Designing a minibinder for the RNB domain of ribonuclease R

How does a small helical protein cover a surface that mixes oily side chains with charged ones? Burying hydrocarbon is generally favorable, but taking water away from a charge has a cost unless a partner replaces it. We meet this problem in our target, the RNB domain of ribonuclease R from Acidithiobacillus ferrooxidans.

Here is the target sequence: RRDLRDLPLVTIDGADAKDFDDAVYAEVIENGFRLTVAIADVATYVCPDSALDREAVTRGNSVYFPRRVIPMLPEILSNGLCSLNPHVDRLCMFCEMEMDAAGRSTGFRFDRGIIGSQRRFTYDEVAAILAGDAELRAQDAAMVPHLEALHSLYESFAKARERRGTIEF

And here is our starting binder, 74 residues long: NPNPNVSPMTLFIFFVLSEAVDFFLENPEGFSDDQKERLKKLKKIIDEGAYLDSKFEMRMVVRELMEGRVSTLA

At the outset, binder helix 1 lies against target residues including Tyr123, Phe157 and Phe108, while helix 3 reaches target Ile39, Met93 and Phe110. Residues belong to the binder unless I introduce them as the target's. All the structures and effects come from a predictive model, so real binding may differ.

Variant 1. We begin with p.Glu67Lys in helix 3, and predicted affinity increases. Glu67 only grazes target Arg112, and the lysine has no lasting partner, so direct contacts do not explain the gain. This becomes the working design.

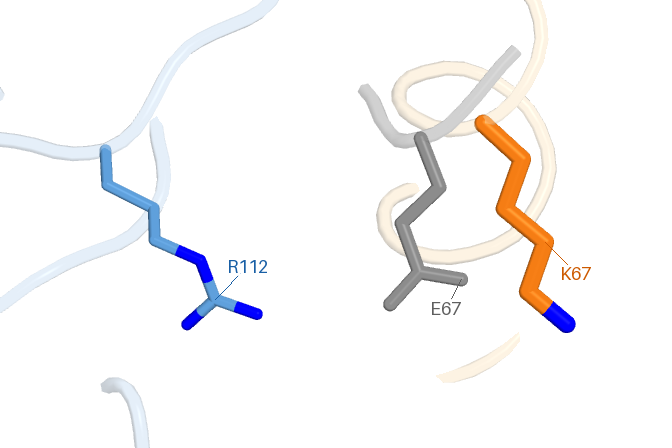
The p.Glu67Lys mutation near target Arg112, with the old side chain gray, the new one orange and target residues blue. The close-ups each come from a single predicted structure, whose polar contacts are dashed; only those that persist from model to model count as bonds in the text.

Variant 2. With p.Arg59Lys and p.Arg69Leu, both in helix 3, the design is predicted to bind far more tightly. Arg59 forms a salt bridge with target Asp21 and lies against target Ile39, Val42 and Met93; Lys59 pairs instead with target Asp19 and Asp22. Leu69 reaches target Phe110, whereas Arg69 has no stable contact. The binder repositions, and Met66 gains target Ile39, Phe94 and Cys95. Better coverage of this hydrophobic surface is a plausible cause, though we cannot credit either mutation alone. We keep both.

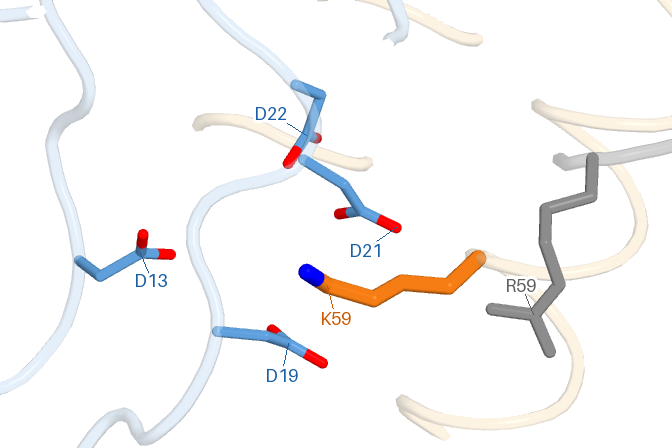
The p.Arg59Lys mutation near target Asp19, Asp21 and Asp22, with the old binder overlaid on the new pose.

Variant 3. Combining p.Met9Leu in helix 1 with p.Lys55Glu and p.Phe56Lys in helix 3 is predicted to stabilize the complex. Leu9 gives up target Ile12 but still touches target Val24 and hydrogen bonds through its backbone to target Tyr123. Positions 55 and 56 have no persistent partners before or after, leaving the gain unexplained. All three mutations enter the working design.

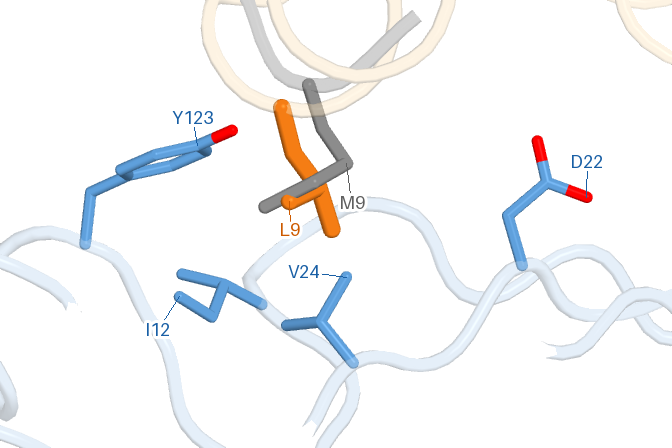
The p.Met9Leu mutation beside target Ile12, Val24 and Tyr123.

Variant 4. Next come p.Phe12Leu in helix 1 and p.Arg63Lys in helix 3, and predicted affinity hardly moves. The smaller Leu12 retains target Tyr154 and Phe157 but loses target Leu35 and Leu153. Position 63 trades its salt bridge with target Asp41 for one with target Asp21, suggesting some freedom in how charges pair here. We keep neither mutation.

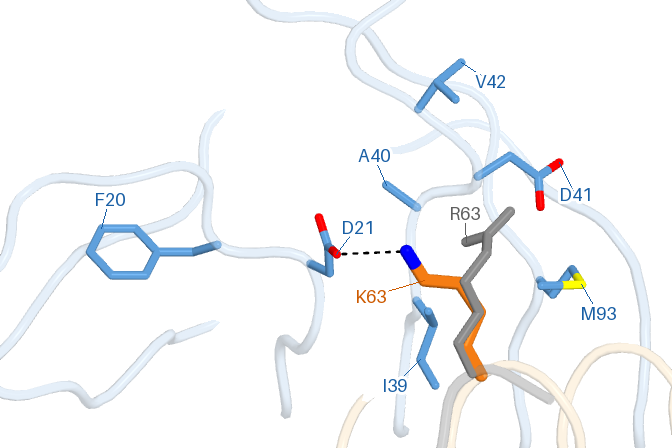
The p.Arg63Lys mutation among target Phe20, Asp21, Ile39 and Asp41.

Variant 5. A design with p.Phe15Asp, p.Lys59Arg and p.Leu69Val is expected to bind about equally well. In helix 1, Asp15 stays against target Phe157 and forms a salt bridge with target Arg163. Lys59 by now only brushes target Asp22, while Arg59 makes a salt bridge to it. Valine preserves leucine's contact with target Phe110. The working design stands.

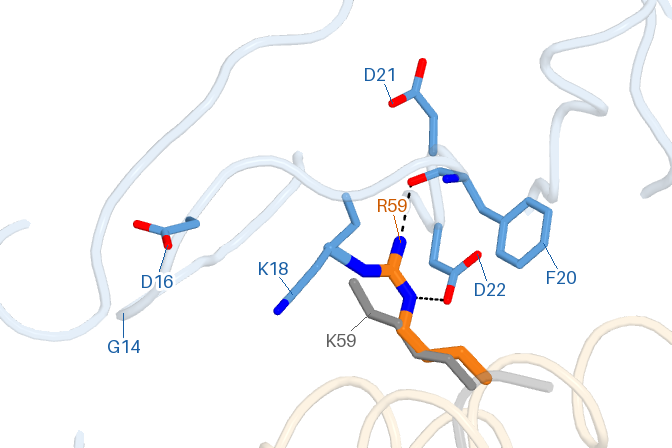
The p.Lys59Arg mutation near target Lys18, Phe20 and Asp22.

Variant 6. In helix 1, p.Pro8Lys and p.Glu19Asp leave predicted stability much the same. Lys8 remains beside target Tyr123 and adds target Tyr154. The shorter Asp19 loses the hydrogen bond to target Ser105 but keeps the salt bridges to target Arg161 and Arg164, so an acid still faces this basic patch. Neither is adopted.

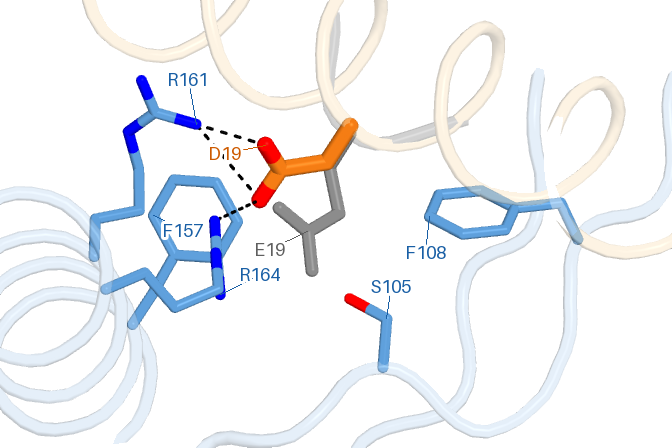
The p.Glu19Asp mutation with target Ser105, Arg161 and Arg164.

Variant 7. Pairing p.Phe23Val in helix 1 with p.Val70Asn in helix 3 has little effect on predicted affinity. Val23 touches target Phe108 but lacks the ring's reach to target Thr106 and Gly107. Asn70 leaves target Phe110 and Arg112 while hydrogen bonding to the backbone of target Asp111, which may compensate. We set the pair aside.

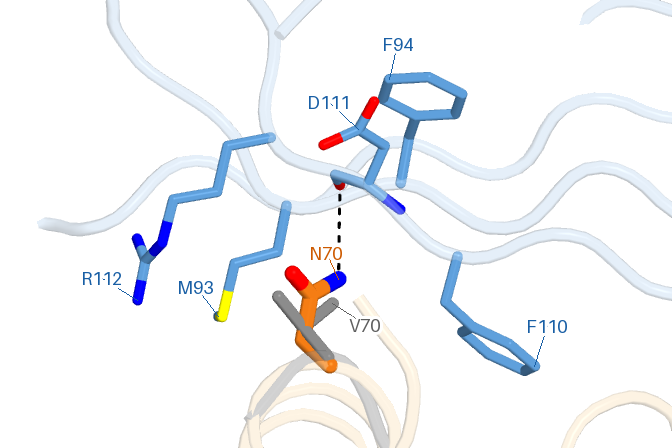
The p.Val70Asn mutation beside target Met93, Phe110 and Asp111.

Variant 8. The lone reversion p.Leu9Met is predicted to bind about as tightly as the working design. Methionine regains target Ile12 and keeps target Val24 and Tyr123. Either hydrophobic side chain seems to suit this spot, so leucine alone probably does not account for variant 3. Leu9 stays.

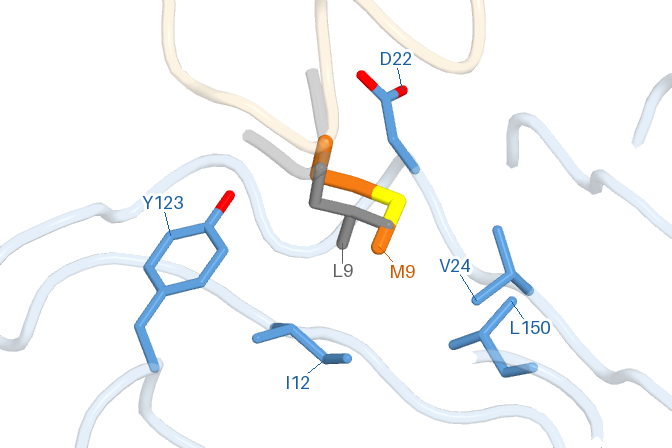
The p.Leu9Met mutation near target Ile12, Val24 and Tyr123.

Variant 9. With p.Phe15Glu, predicted affinity is essentially unchanged. Like the ring, glutamate rests against target Phe157 and Arg161, and its backbone now hydrogen bonds to that arginine. An aromatic group appears dispensable here, although we retain Phe15.

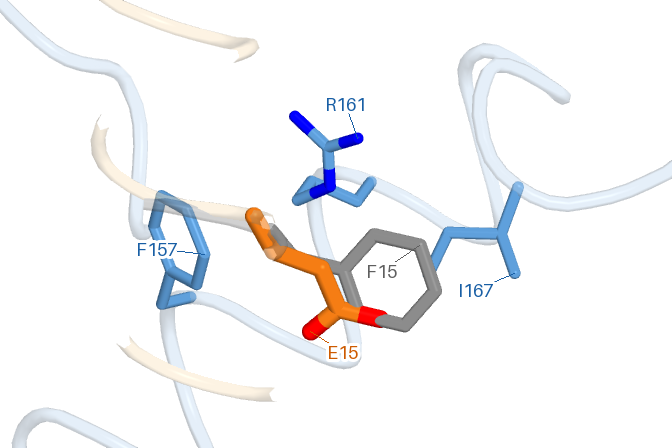
The p.Phe15Glu mutation alongside target Phe157 and Arg161.

Variant 10. In helix 1, p.Val16Tyr is predicted to destabilize the complex. Valine sits among target Leu35, Met97 and Phe157. Tyrosine leaves that phenylalanine, reaches target Val37 and hydrogen bonds to the backbones of target Leu35 and Cys95. Meanwhile, Glu19 loses its hydrogen bond to target Ser105. The bulky ring may disturb the seating of the helix by more than its new bonds repay. We keep valine.

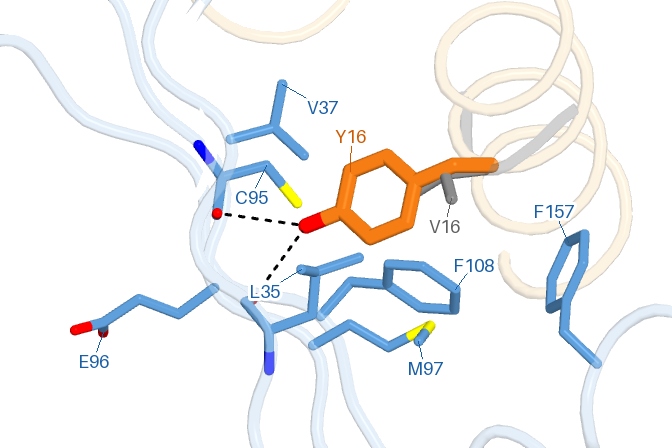
The p.Val16Tyr mutation among target Leu35, Val37, Cys95 and Met97.

Variant 11. Now take p.Glu19Ser, for which predicted binding holds steady. Serine gives up the salt bridges to target Arg161 and Arg164, but hydrogen bonds to the former and still touches target Phe157. A neutral polar group apparently suffices. Glu19 remains in the working design.

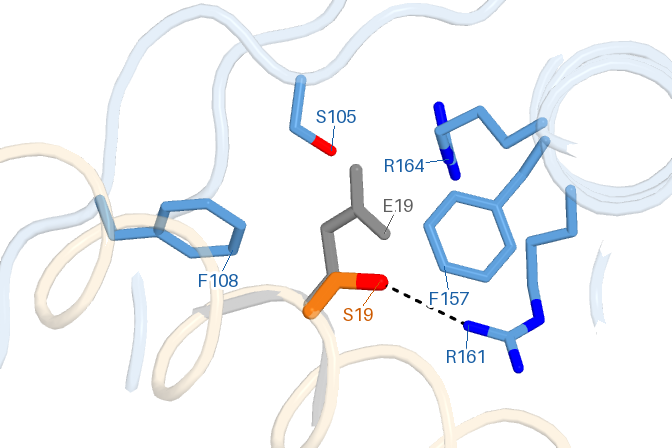
The p.Glu19Ser mutation with target Phe157, Arg161 and Arg164.

Variant 12. Together, p.Val21Ile in helix 1 and p.Ile46Leu in helix 2 make no appreciable difference to predicted affinity. Both are conservative, and neither position steadily engages the target before or after. Neither is carried forward.

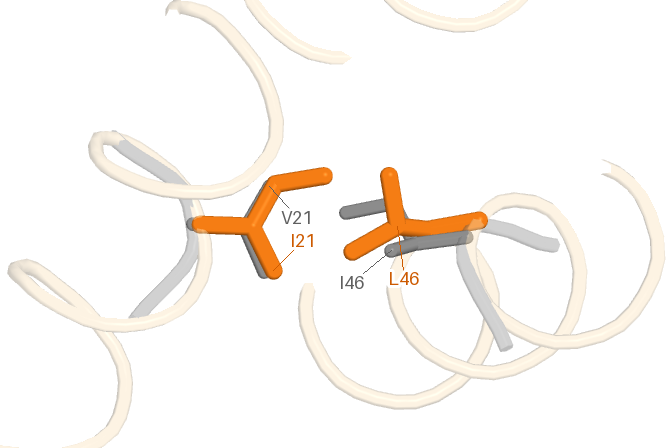
The p.Val21Ile and p.Ile46Leu mutations, with no target residue near enough to draw.

Variant 13. Introducing p.Leu9Met with p.Leu69Val gives a binder of similar expected strength. Met9 again adds target Ile12, and the shorter Val69 still reaches target Phe110. Both sites seem to accept modest changes in nonpolar shape. The leucines stay.

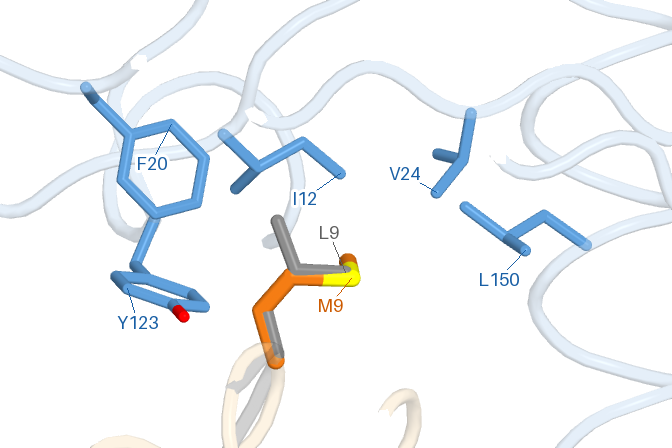
The p.Leu9Met mutation near target Ile12 and Val24, with the old binder overlaid on the new pose.

Variant 14. For p.Ile13Phe in helix 1, the complex is predicted to be about as stable as before. The ring meets the same target residues as isoleucine, Asp22, Val24 and Val37. There seems to be room for more bulk but no reward for it, and we retain Ile13.

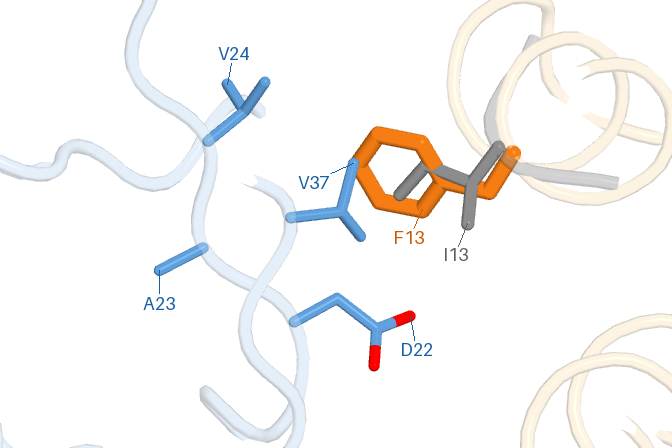
The p.Ile13Phe mutation beside target Asp22, Val24 and Val37.

Variant 15. The reversions p.Leu9Met and p.Lys67Glu leave predicted affinity roughly level. Met9 recovers target Ile12, and position 67 now touches target Met93 with either charge. Lysine's advantage in variant 1 may therefore depend on the earlier pose or sequence. The working design is unchanged.

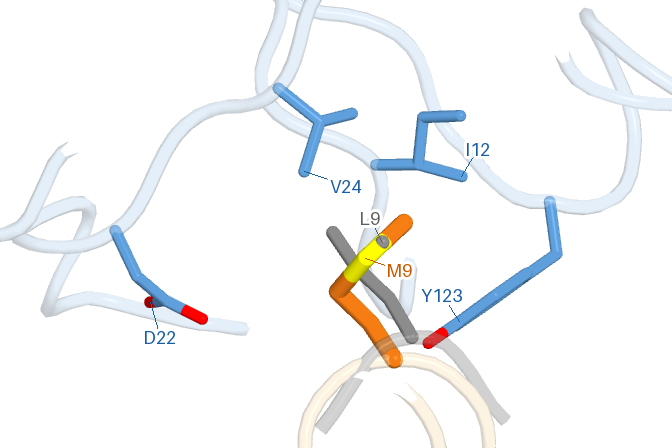
The p.Leu9Met mutation with target Ile12, Asp22, Val24 and Tyr123.

Variant 16. Carrying p.Phe23Leu, p.Leu69Phe and p.Val70Met, this design is expected to be a weaker binder. Leu23 loses target Thr106 and Gly107, and neighboring Phe24 loses target Phe108. The larger Phe69 and Met70 find no new partners. Since variant 7 tolerates a smaller residue at 23, crowding around target Phe110 is a possible cause, but these mutations are not separated. We keep none.

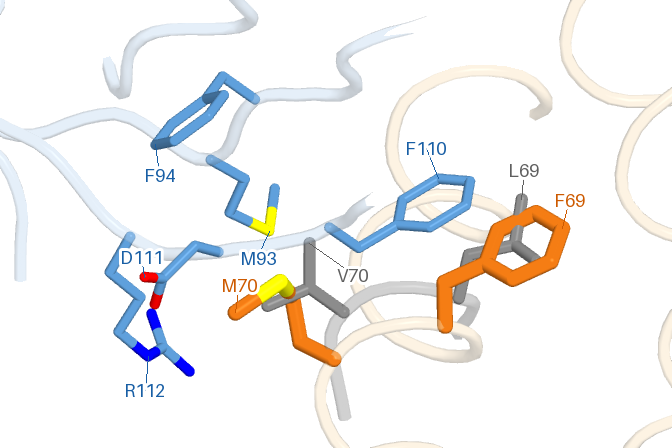
The p.Val70Met and p.Leu69Phe mutations near target Met93, Phe110 and Arg112.

Variant 17. With p.Pro8Leu and p.Val70Ile, predicted binding is comparable to that of the working design. Leu8 keeps target Tyr123 and adds target Tyr154. Ile70 covers the same target residues as valine, Met93, Phe110, Asp111 and Arg112, so a little extra bulk seems acceptable. Neither is retained.

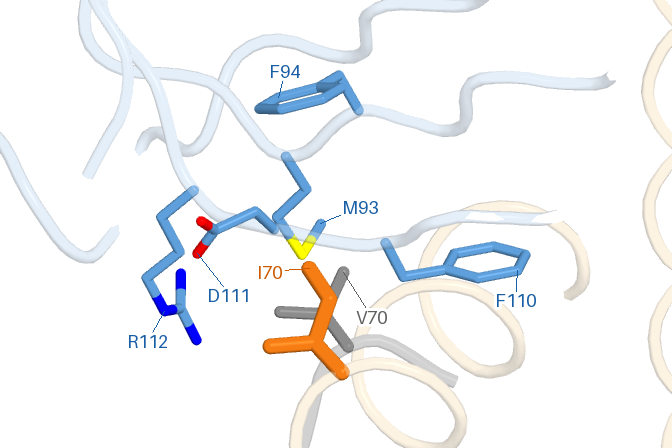
The p.Val70Ile mutation among target Met93, Phe110, Asp111 and Arg112.

Variant 18. When we combine p.Phe15Glu, p.Lys59Arg and p.Leu69Arg, predicted affinity decreases sharply. Glu15 forms a salt bridge with target Arg163, but the binder shifts. Arg59 returns to target Asp21, Ile39, Val42 and Met93, and both position 69 and Leu17 lose target Phe110. Glu15 is tolerated in variant 9 and Arg59 in variant 5, so suspicion falls on Arg69, alone or in this combination. Its charged group plausibly favors water over the hydrophobic surface. We discard all three.

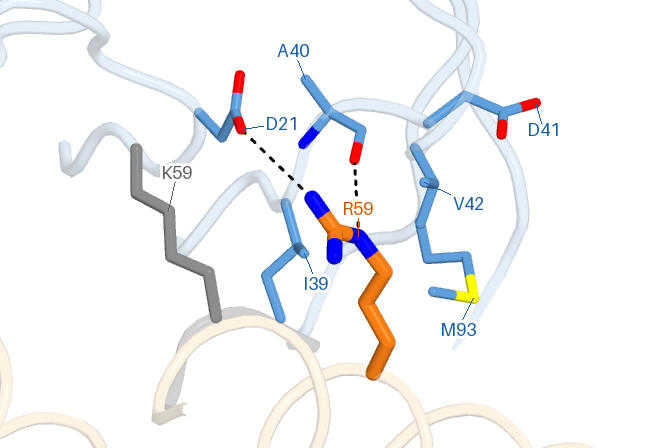
The p.Lys59Arg mutation near target Asp21, Ile39 and Met93, with the old binder overlaid on the new pose.

Variant 19. On its own, p.Leu69Gln is predicted to leave the stability of the complex about the same. Glutamine maintains leucine's contact with target Phe110, although Leu73 loses its own. Position 69 therefore seems to accept a polar, uncharged side chain. We retain leucine.

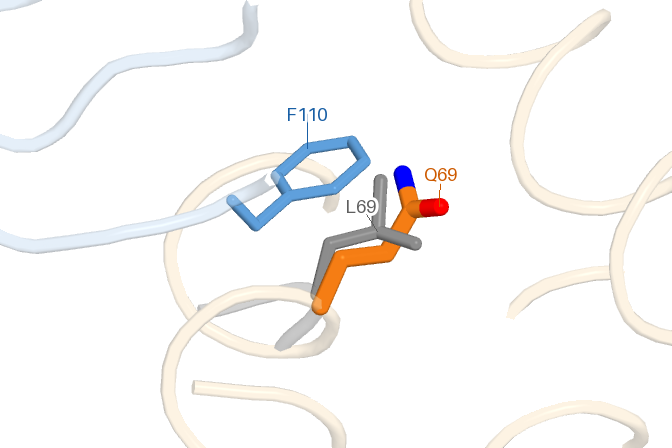
The p.Leu69Gln mutation beside target Phe110.

The best design overall is variant 3, which is predicted to bind far more tightly than the start and has a confidently modelled interface. It carries p.Met9Leu, p.Lys55Glu, p.Phe56Lys, p.Arg59Lys, p.Glu67Lys and p.Arg69Leu.

Here is its sequence: NPNPNVSPLTLFIFFVLSEAVDFFLENPEGFSDDQKERLKKLKKIIDEGAYLDSEKEMKMVVRELMKGLVSTLA

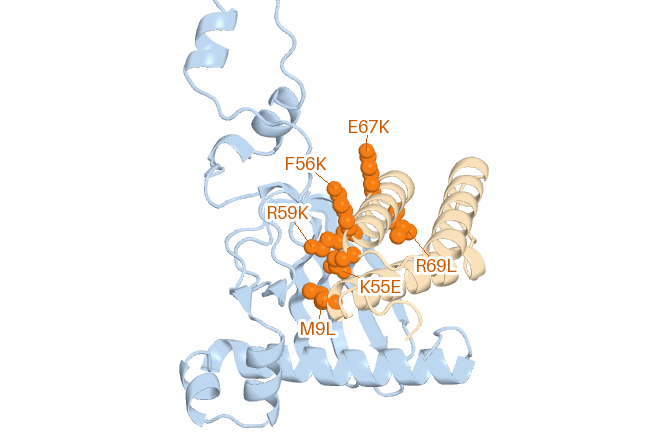
The final complex, with the target pale blue, the binder pale orange and side chains that differ from the start as orange spheres.

So what does this target want? The predictions favor a hydrophobic face on helix 1, where Leu9, Phe12, Ile13, Val16, Leu17, Ala20, Phe23 and Phe24 cover target residues including Val24, Leu35, Phe108, Phe110 and Phe157. Position 9 takes leucine or methionine and position 13 isoleucine or phenylalanine, but position 16 prefers compact valine to tyrosine. Near the target's arginines, position 15 accepts a ring or an acid, and position 19 an acid or serine.

On helix 3, the favored pose puts Met66, Leu69 and Val70 over the patch around target Met93 and Phe110, with basic residues at 59 and 63 near the target's aspartates. Position 69 does well with an uncharged side chain that reaches target Phe110, whether leucine, valine or glutamine. The predictions argue against arginine there, at least alongside Arg59, and against enlarging 69 and 70 while trimming 23. An extra hydrogen bond or salt bridge is no guarantee of higher predicted affinity, and keeping both helices seated on the hydrophobic surface appears to matter more.